# Fitting a nanobody to a DUF294 domain

The target is a DUF294 nucleotidyltransferase-like domain-containing protein from Gammaproteobacteria.

Target sequence: MVNEEATAHMIGSAMSGIGRSLTHRLLELAEQRLGPPPVPYCYMVLGSMARDEQLIVTDQDNALVLDNRFDPRIHDEYFLQLASFVSDGLAACGYSYCKGGIMASNAKWRQPLRVWRSYFTQWIEQPNPETLLNSSIFFDLSSAYGEAGLVESLKDLIAQKASSNPLFLAALARNALNRTPPLGFS

Starting nanobody (VHH): QVQLVESGGGLVQAGGSLRLSCAASGFTISNGFMAWYRQAPGKEREWVAAIFGREGTTRYADSVKGRFTISRDNAKNTVYLQMNSLKPEDTAVYYCNVDLRLSRGRYEEYWGQGTQVTVSA

Folding the sequences together gives this model.
């Protein structure tokens, strides 16, 4: 029991470390190709990689938080190319494209901080099956590259809004209890 | 010590052409997101065109697409704006701009002094 849990954690931590290292390297290469970004950004990873629990190579789940100076008419092509380069590189390394489209190459998940704040506020204050699904995916976010303060600002908002919404916390906890944990988490 | 110097503005008749230059120093232009902006009297500054990346990816505002071409010469560390089929509405001061990431994640905007373009009817 403990031996099996320790083995699963060790494998998950090692696989998550490999995925994070690949992501970091791909972003370095993307910036070499594209030049420095026109606005600050943070590339974030989600789910099991964010929790250092990735036990097998699975679909990639990622997003971009952009500084509020972001103007899609001017800046979006840079970040589309950056996100696509990284997603294609991860796919070549066995991290399949996310079937649900939770990738930075999807414009919905490549947004300025103010739009992300609006997303989380709506998901927390207006719970329904879709917003709870999004919440379960995005609440385990982690900075992988760039300006970590953007992601930390989101984490602060999430904590503040969630602590003020007991119905949301109860719904989120119910979803977590209904999940089958990978390889024996309890 | 980053410096941008625009040149090539002037007076031109409608339908004419001008080529603006932006000479950069203190950084290598292939390492920056280079853009042209313009500002007409009494109006807000508006974006015109951008060029970035090793392959020289270009983007244009809708109002100039098909008439203006942004380009660069990395050997001369210079960005250009070729302006064709000029209209009186293109009359403005044109500015070269770069956004650079400095150390420790700091970002700074740099602007040139501007060059006047006047298009007469």
């Amino acid at each position: 029991m403990v031996n099996e849990e320790a083995t699963a954690h060790m494998i998950g931590s090692a696989m998550s470390g490999i995925g994070r290292s690949l992501t970091h390297r791909l972003l370095e290469l993307a910036e070499q190709r594209l030049g420095p970004p026109p606005v600050p950004y943070c590339y974030m990873v989600l789910g099991s990689m964010a929790r250092d629990e990735q036990l097998i190579v699975t679909d990639q789940d990622n997003a971009l938080v952009l500084d509020n100076r972001f103007d899609p008419r001017i800046h979006d092509e840079y970040f589309l190319q950056l996100a696509s380069f990284v997603s294609d590189g991860l796919a070549a390394c066995g991290y399949s494209y996310c079937k649900g489209g939770i990738m930075a190459s999807n414009a919905k998940w490549r947004q300025p901080l103010r739009v992300w704040r609006s997303y989380f506020t709506q998901w927390i204050e207006q719970p329904n099956p879709e917003t709870l699904l999004n919440s379960s995916i995005f609440f385990d976010l982690s900075s992988a590259y760039g300006e970590a303060g953007l992601v930390e600002s989101l984490k602060d908002l999430i904590a503040q809004k969630a602590s003020s919404n007991p119905l949301f916390l109860a719904a989120l906890a119910r979803n977590a209890l209904n999940r089958t944990p990978p390889l024996g988490f309890s | 010590q980053v410096q941008l110097v625009e040149s090539g503005g002037g007076l031109v008749q409608a339908g004419g052409s001008l080529r603006l230059s932006c000479a950069a120093s203190g950084f290598t232009i292939s390492n920056g997101f280079m853009a042209w902006y313009r500002q007409a009297p009494g109006k807000e500054r508006e974006w015109v065109a951008a060029i970035f990346g090793r392959e020289g990816t270009t983007r244009y505002a809708d109002s100039v697409k098909g008439r203006f071409t942004i380009s660069r010469d990395n050997a001369k560390n210079t960005v250009y704006l070729q302006m064709n089929s000029l209209k009186p509405e293109d009359t403005a001061v044109y500015y070269c701009n770069v956004d650079l990431r400095l150390s420790r994640g700091r970002y700074e905007e740099y602007w040139g002094q501007g060059t006047q373009v006047t298009v007469s009817a």

The site centers on the target's proline-rich loop, P36 to P40. Around it lie a helix ending in E31 to L34, another carrying R73 to Q81, and loops bearing R69 and E147. The nanobody meets this surface with its three binding loops, CDR1 to CDR3, and framework residue W47. Numbering runs sequentially along each chain, without an antibody scheme.

All structures and outcomes here are computed rather than measured, so any verdict on binding is a prediction. Each variant is built from the running best, initially the starting design, and compared with it.

## 1. G32F and F52L

The calculation strongly disfavors G32F with F52L. In CDR2, F52 rests against target E77 and Y78, while G32 in CDR1 only grazes target P36. The variant has no reliable placement, so lost aromatic contact and crowding in CDR1 are only possible explanations.

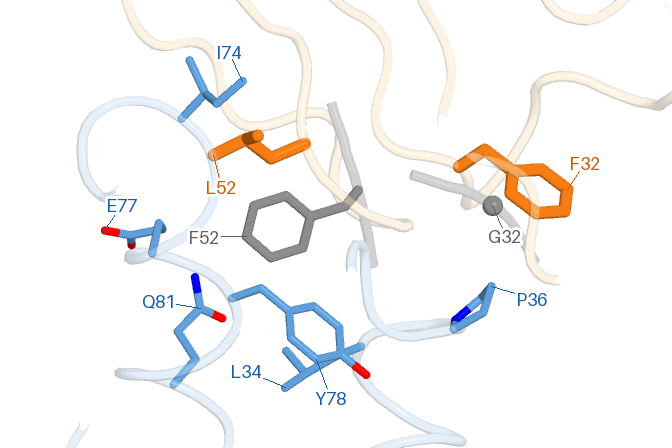
F52L and G32F near target P36, E77 and Y78, with old side chains gray, new ones orange and target residues blue. Each close-up shows one of several predicted models, with close polar atoms joined by dashes; the text counts only contacts that most of the models share.

## 2. E55G and E109Q

E55G with E109Q is heavily disfavored. Binder E55 in CDR2 and E109 in CDR3 form salt bridges with target R33 and R69, respectively, and neither neutral replacement keeps a steady contact. The pose shifts, and binder R54 loses its backbone hydrogen bond to target R33. Charge pairing may help position the nanobody.

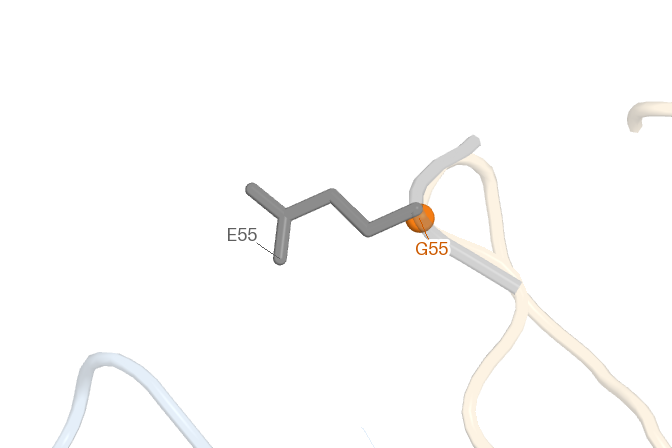
E55G, with the old binder laid onto the new pose and no target residue close enough to draw.

## 3. N31T and Y107D

Pairing N31T with Y107D is strongly disfavored. N31 in CDR1 merely brushes target P36, but Y107 in CDR3 covers target P37, V39 and P40. A short, charged aspartate probably suits that nonpolar patch poorly, though the variant's pose is too uncertain to inspect.

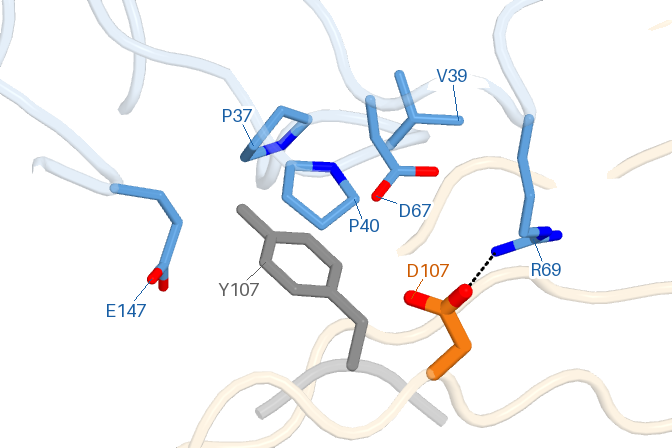
Y107D beside target P37, V39 and P40.

## 4. N31A and G105K

N31A with G105K is disfavored by a wide margin. The original residues only skim the target, N31 at P36 and CDR3's G105 at E147, yet the variant finds no dependable pose. These faint contacts do not explain the result.

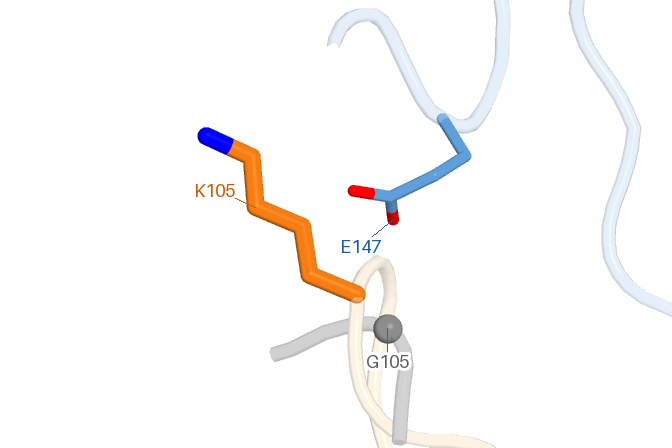
G105K beside target E147.

## 5. F52Y and E109I

The calculation disfavors F52Y with E109I. The tyrosine still lies against target E77 and Y78, but the nanobody sits differently: position 109 gives up its salt bridge with target R69 and leans on target R33. Either the lost charge or the added hydroxyl could be responsible.

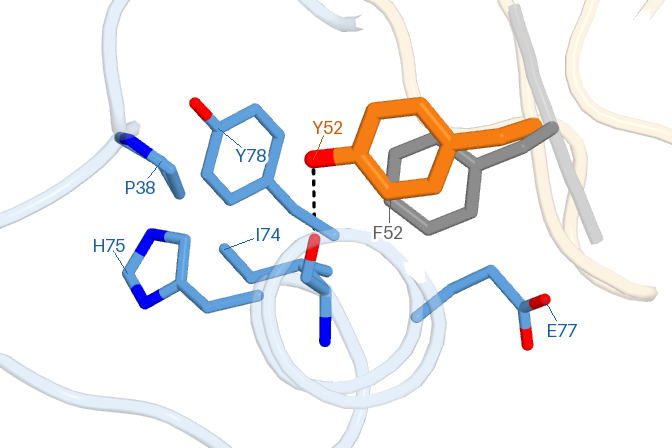
F52Y near target E77 and Y78, with the old binder laid onto the new pose.

## 6. F52W and Y107N

F52W with Y107N is strongly disfavored. Tryptophan enlarges the ring facing target E77 and Y78, while asparagine removes the ring covering target P37, V39 and P40. No trustworthy pose emerges, leaving both excess bulk and lost nonpolar surface as suspects.

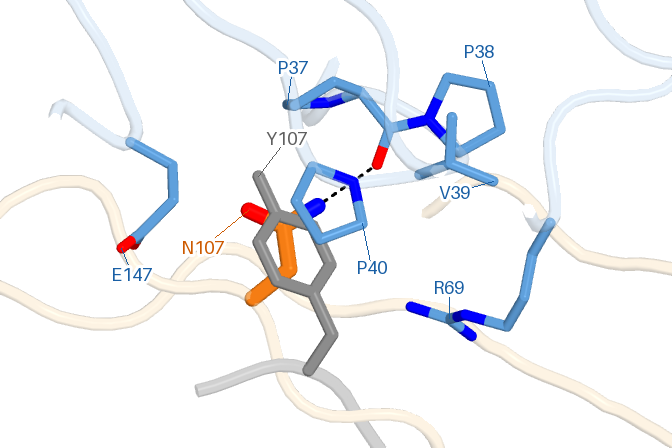
Y107N beside target P37 to P40.

## 7. D99E and G105H

D99E with G105H is favored by the calculation and becomes the running best. Both sit in CDR3. Glutamate, one carbon longer than aspartate, keeps the contact with target P38 and reaches target H75 with a hydrogen bond.

Histidine lies against target E147 and hydrogen-bonds to it, where glycine hardly made contact. Binder R101 also picks up target P36. Extra reach at either changed position could explain the gain.

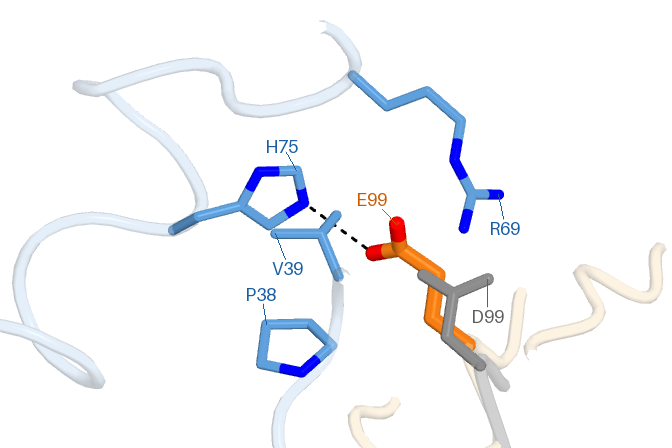
D99E among target P38, V39, R69 and H75.

## 8. F33G and Y107R

The calculation heavily disfavors F33G with Y107R. F33 in CDR1 nestles among target P38, I74 and H75, and glycine leaves no side chain to fill that space. Arginine puts a charge where Y107 covered the target's proline-rich loop. The variant cannot be placed with confidence, plausibly because so much nonpolar contact is gone.

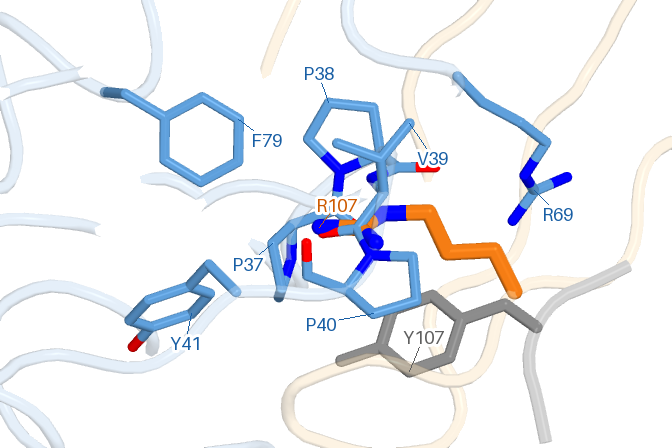
Y107R near target P37 to Y41, with the variant laid onto the earlier design's pose.

## 9. R54I and H105G

R54I with H105G comes out about even, so the running best stays. In CDR2, isoleucine loses arginine's hydrogen bond to the target Q32 backbone but keeps the backbone pairing with target R33, which needs no particular side chain.

G105 bonds to target E147 through its own backbone, and binder Y107 now engages E147 too. These contacts may offset the missing histidine and binder W47's lost contact with target R73.

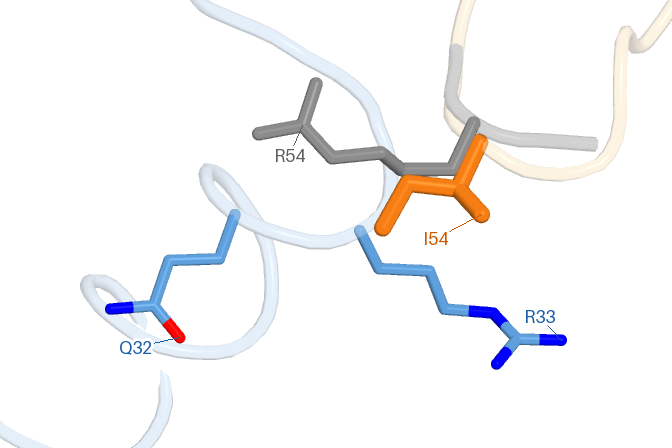
R54I beside target Q32 and R33.

## 10. N31W and H105L

N31W with H105L is disfavored. The bulky tryptophan only grazes target L34 and G35, and leucine's side chain cannot replace histidine's hydrogen bond to target E147. Binder E99 gains a salt bridge with target R69 but loses its P38 contact and H75 hydrogen bond, while binder Y37 leaves target I74. The added nonpolar bulk seems to find little to cover.

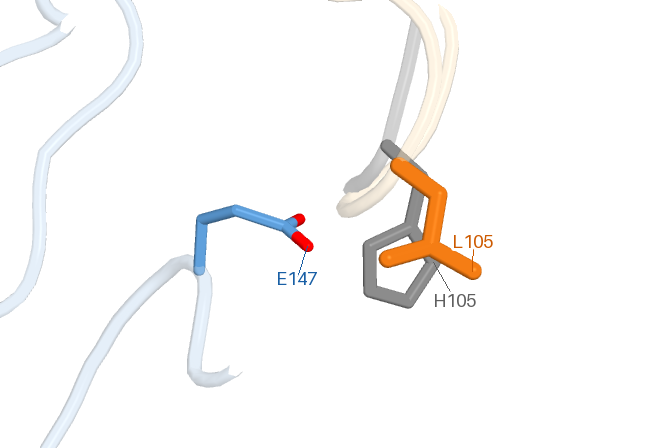
H105L beside target E147.

## 11. N31T and F52Y

Together, N31T and F52Y are disfavored by the calculation. Position 31 still just brushes target P36. Y52 gains a hydrogen bond to the target Y78 backbone but leaves E77, and binder G53 and R54 lose their backbone bonds to target L34 and R33. Accommodating the hydroxyl may pull CDR2 out of alignment.

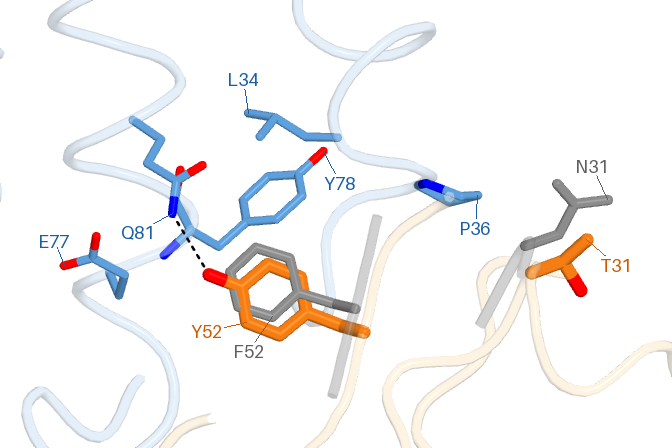
F52Y and N31T near target L34, P36, E77 and Y78.

## 12. G32P and E99F

The calculation favors G32P with E99F, and both changes join the running best. F99 gives up glutamate's hydrogen bond to target H75 and spreads across target P37, P38, V39 and P40. Aromatic faces stack well on proline rings, a likely advantage here.

P32 touches target P36 only lightly but may stiffen CDR1, where N31 now bonds to the target Q32 backbone and meets G35. Binder Y107 trades contact with target V39 for a hydrogen bond to E147, and binder R101 leaves target P36 and P37. The credit cannot be divided between the changes.

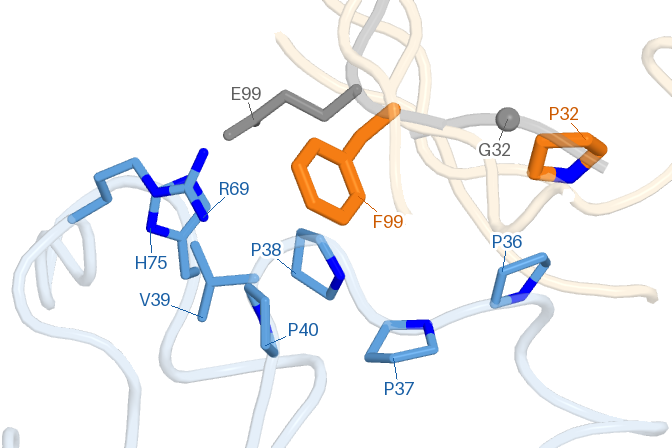
E99F and G32P beside target P36 to P40 and H75.

## 13. R59W and Y107G

R59W with Y107G is strongly disfavored. In CDR2, tryptophan keeps arginine's contact with target E77 and adds a hydrogen bond to the target R73 backbone. Glycine, however, abandons target P40 and E147, and binder H105 also loses its bond to E147. These CDR3 losses probably outweigh the gains elsewhere.

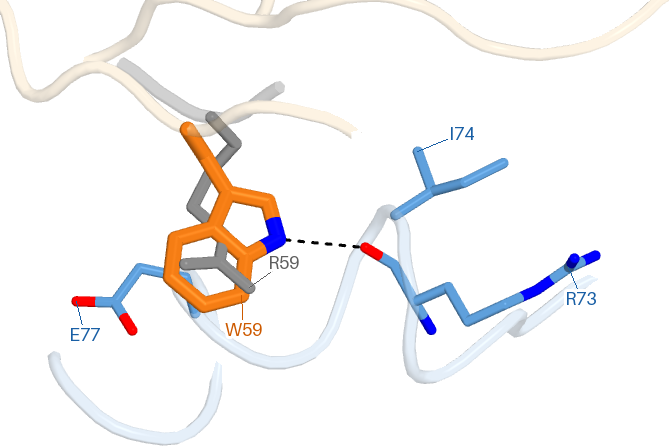
R59W beside target R73, I74 and E77.

## 14. F33T and F99R

The calculation disfavors F33T with F99R by a large margin. Threonine loses target I74 and H75 and scarcely reaches P38. Arginine bonds to the target P38 backbone without covering the loop as F99 did, and binder Y107 disengages from target E147. A hydrogen bond appears to be poor compensation for the missing rings.

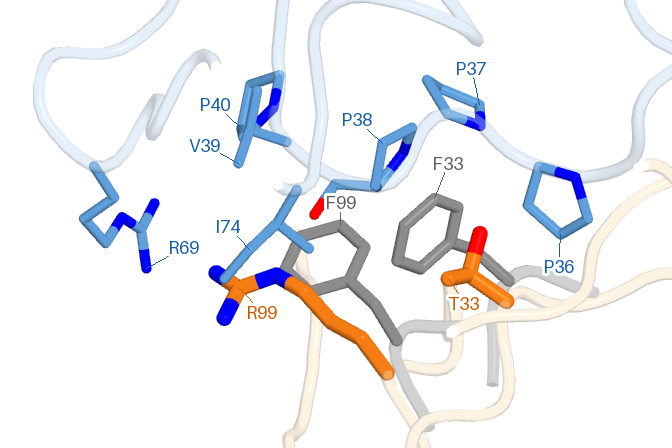
F99R and F33T near target P36 to P40 and I74.

## 15. R54N and R104Y

R54N with R104Y is neither favored nor disfavored, and is not kept. Asparagine preserves the backbone pairing with target R33 but loses the bond to Q32. In CDR3, Y104 settles against target Y145 and G146 and bonds to the latter's backbone, where arginine only skimmed H24 and E147. Binder N31 lets go of target Q32 and G35, so gains and losses may cancel.

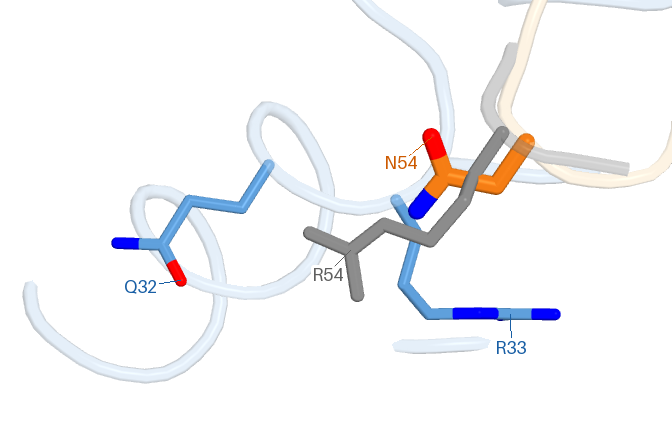
R54N beside target Q32 and R33.

## 16. P32K and Y107A

P32K with Y107A is disfavored by the calculation. Lysine makes fuller contact with target P36, but alanine cannot reach target P40 or E147. Binder H105 again loses its hydrogen bond to E147, suggesting that Y107 helps hold this part of CDR3 in place.

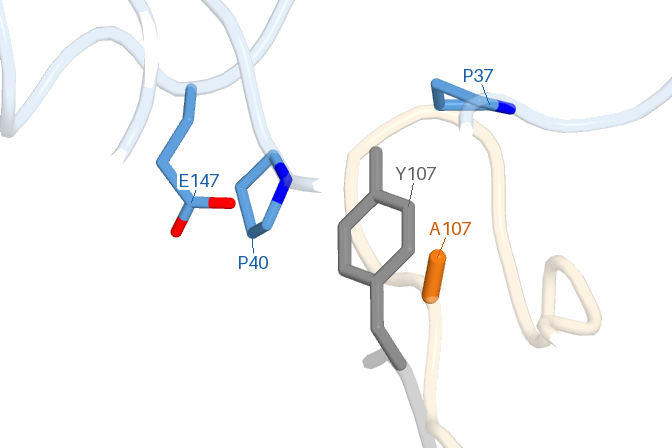
Y107A near target P37, P40 and E147.

## 17. F99Y and R101K

The calculation is largely indifferent to F99Y with R101K, and the running best stands. Tyrosine covers the same target stretch, P37 to P40, and lysine preserves CDR3's salt bridge with target E31. Conserving ring and charge seems sufficient, even though binder Y107 loses its hydrogen bond to target E147.

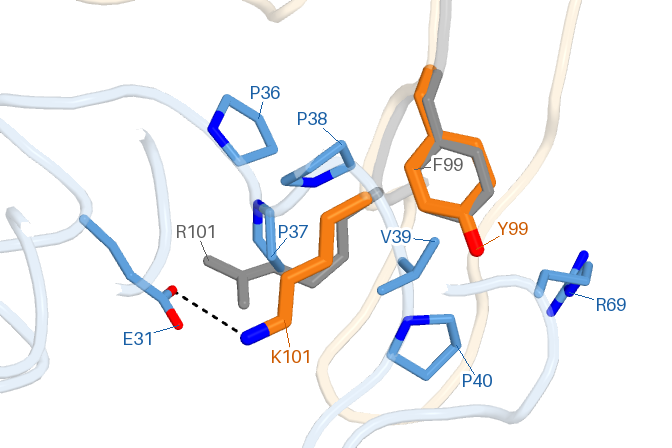
F99Y and R101K near target E31 and P36 to P40.

## 18. P32V and R101H

P32V with R101H finishes about level and is not adopted. Histidine loses the salt bridge with target E31 and only brushes E147. Valine sits more fully against target P36 than proline did, and binder F99 gains target R69. Either the bridge contributes little or these contacts make up for it.

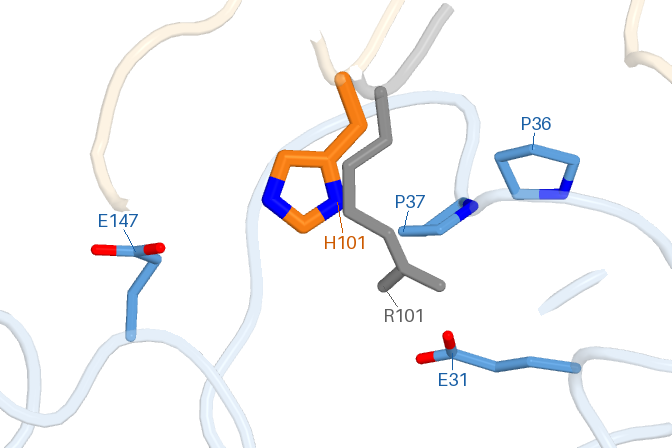
R101H near target E31, P36, P37 and E147.

## What this target wants from a binder

The overall best is variant 12, which carries G32P, D99F and G105H relative to the start. The calculation strongly favors it over the starting design, and its predicted interface is confident.

Final sequence: QVQLVESGGGLVQAGGSLRLSCAASGFTISNPFMAWYRQAPGKEREWVAAIFGREGTTRYADSVKGRFTISRDNAKNTVYLQMNSLKPEDTAVYYCNVFLRLSRHRYEEYWGQGTQVTVSA

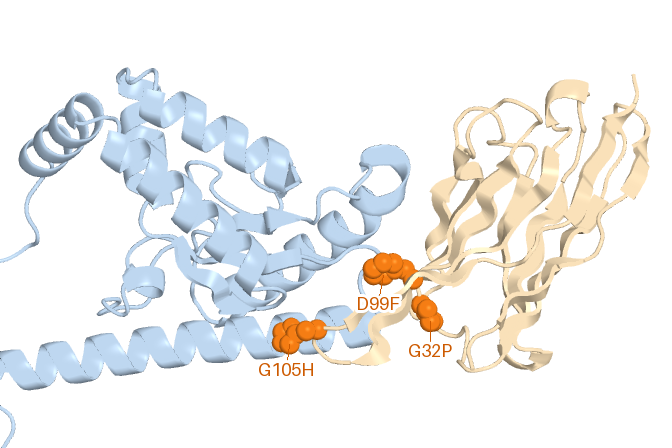
The final complex, with the target pale blue, the binder pale orange and side chains that differ from the start as orange spheres.

Because changes came in pairs, preferences at single positions are inferences. The predictions chiefly favor aromatic rings around the target's proline-rich loop: phenylalanine or tyrosine at binder position 99 over target P37 to P40, binder F33 among target P38, I74 and H75, and binder Y107 between target P40 and E147.

In CDR2, they favor keeping F52 against target E77 and Y78, an acidic residue at 55 facing target R33, and the backbone bonds from positions 53 and 54 to target L34 and R33. Side chains at binder positions 32, 54, 101, 104 and 105 look more negotiable, since each changes in a variant that comes out level.

The main thing to avoid is trading the interface rings for small or charged residues. Every variant that replaces binder F33, F52 or Y107 is disfavored, even with another aromatic at 52, and new hydrogen bonds do not rescue the predicted binding.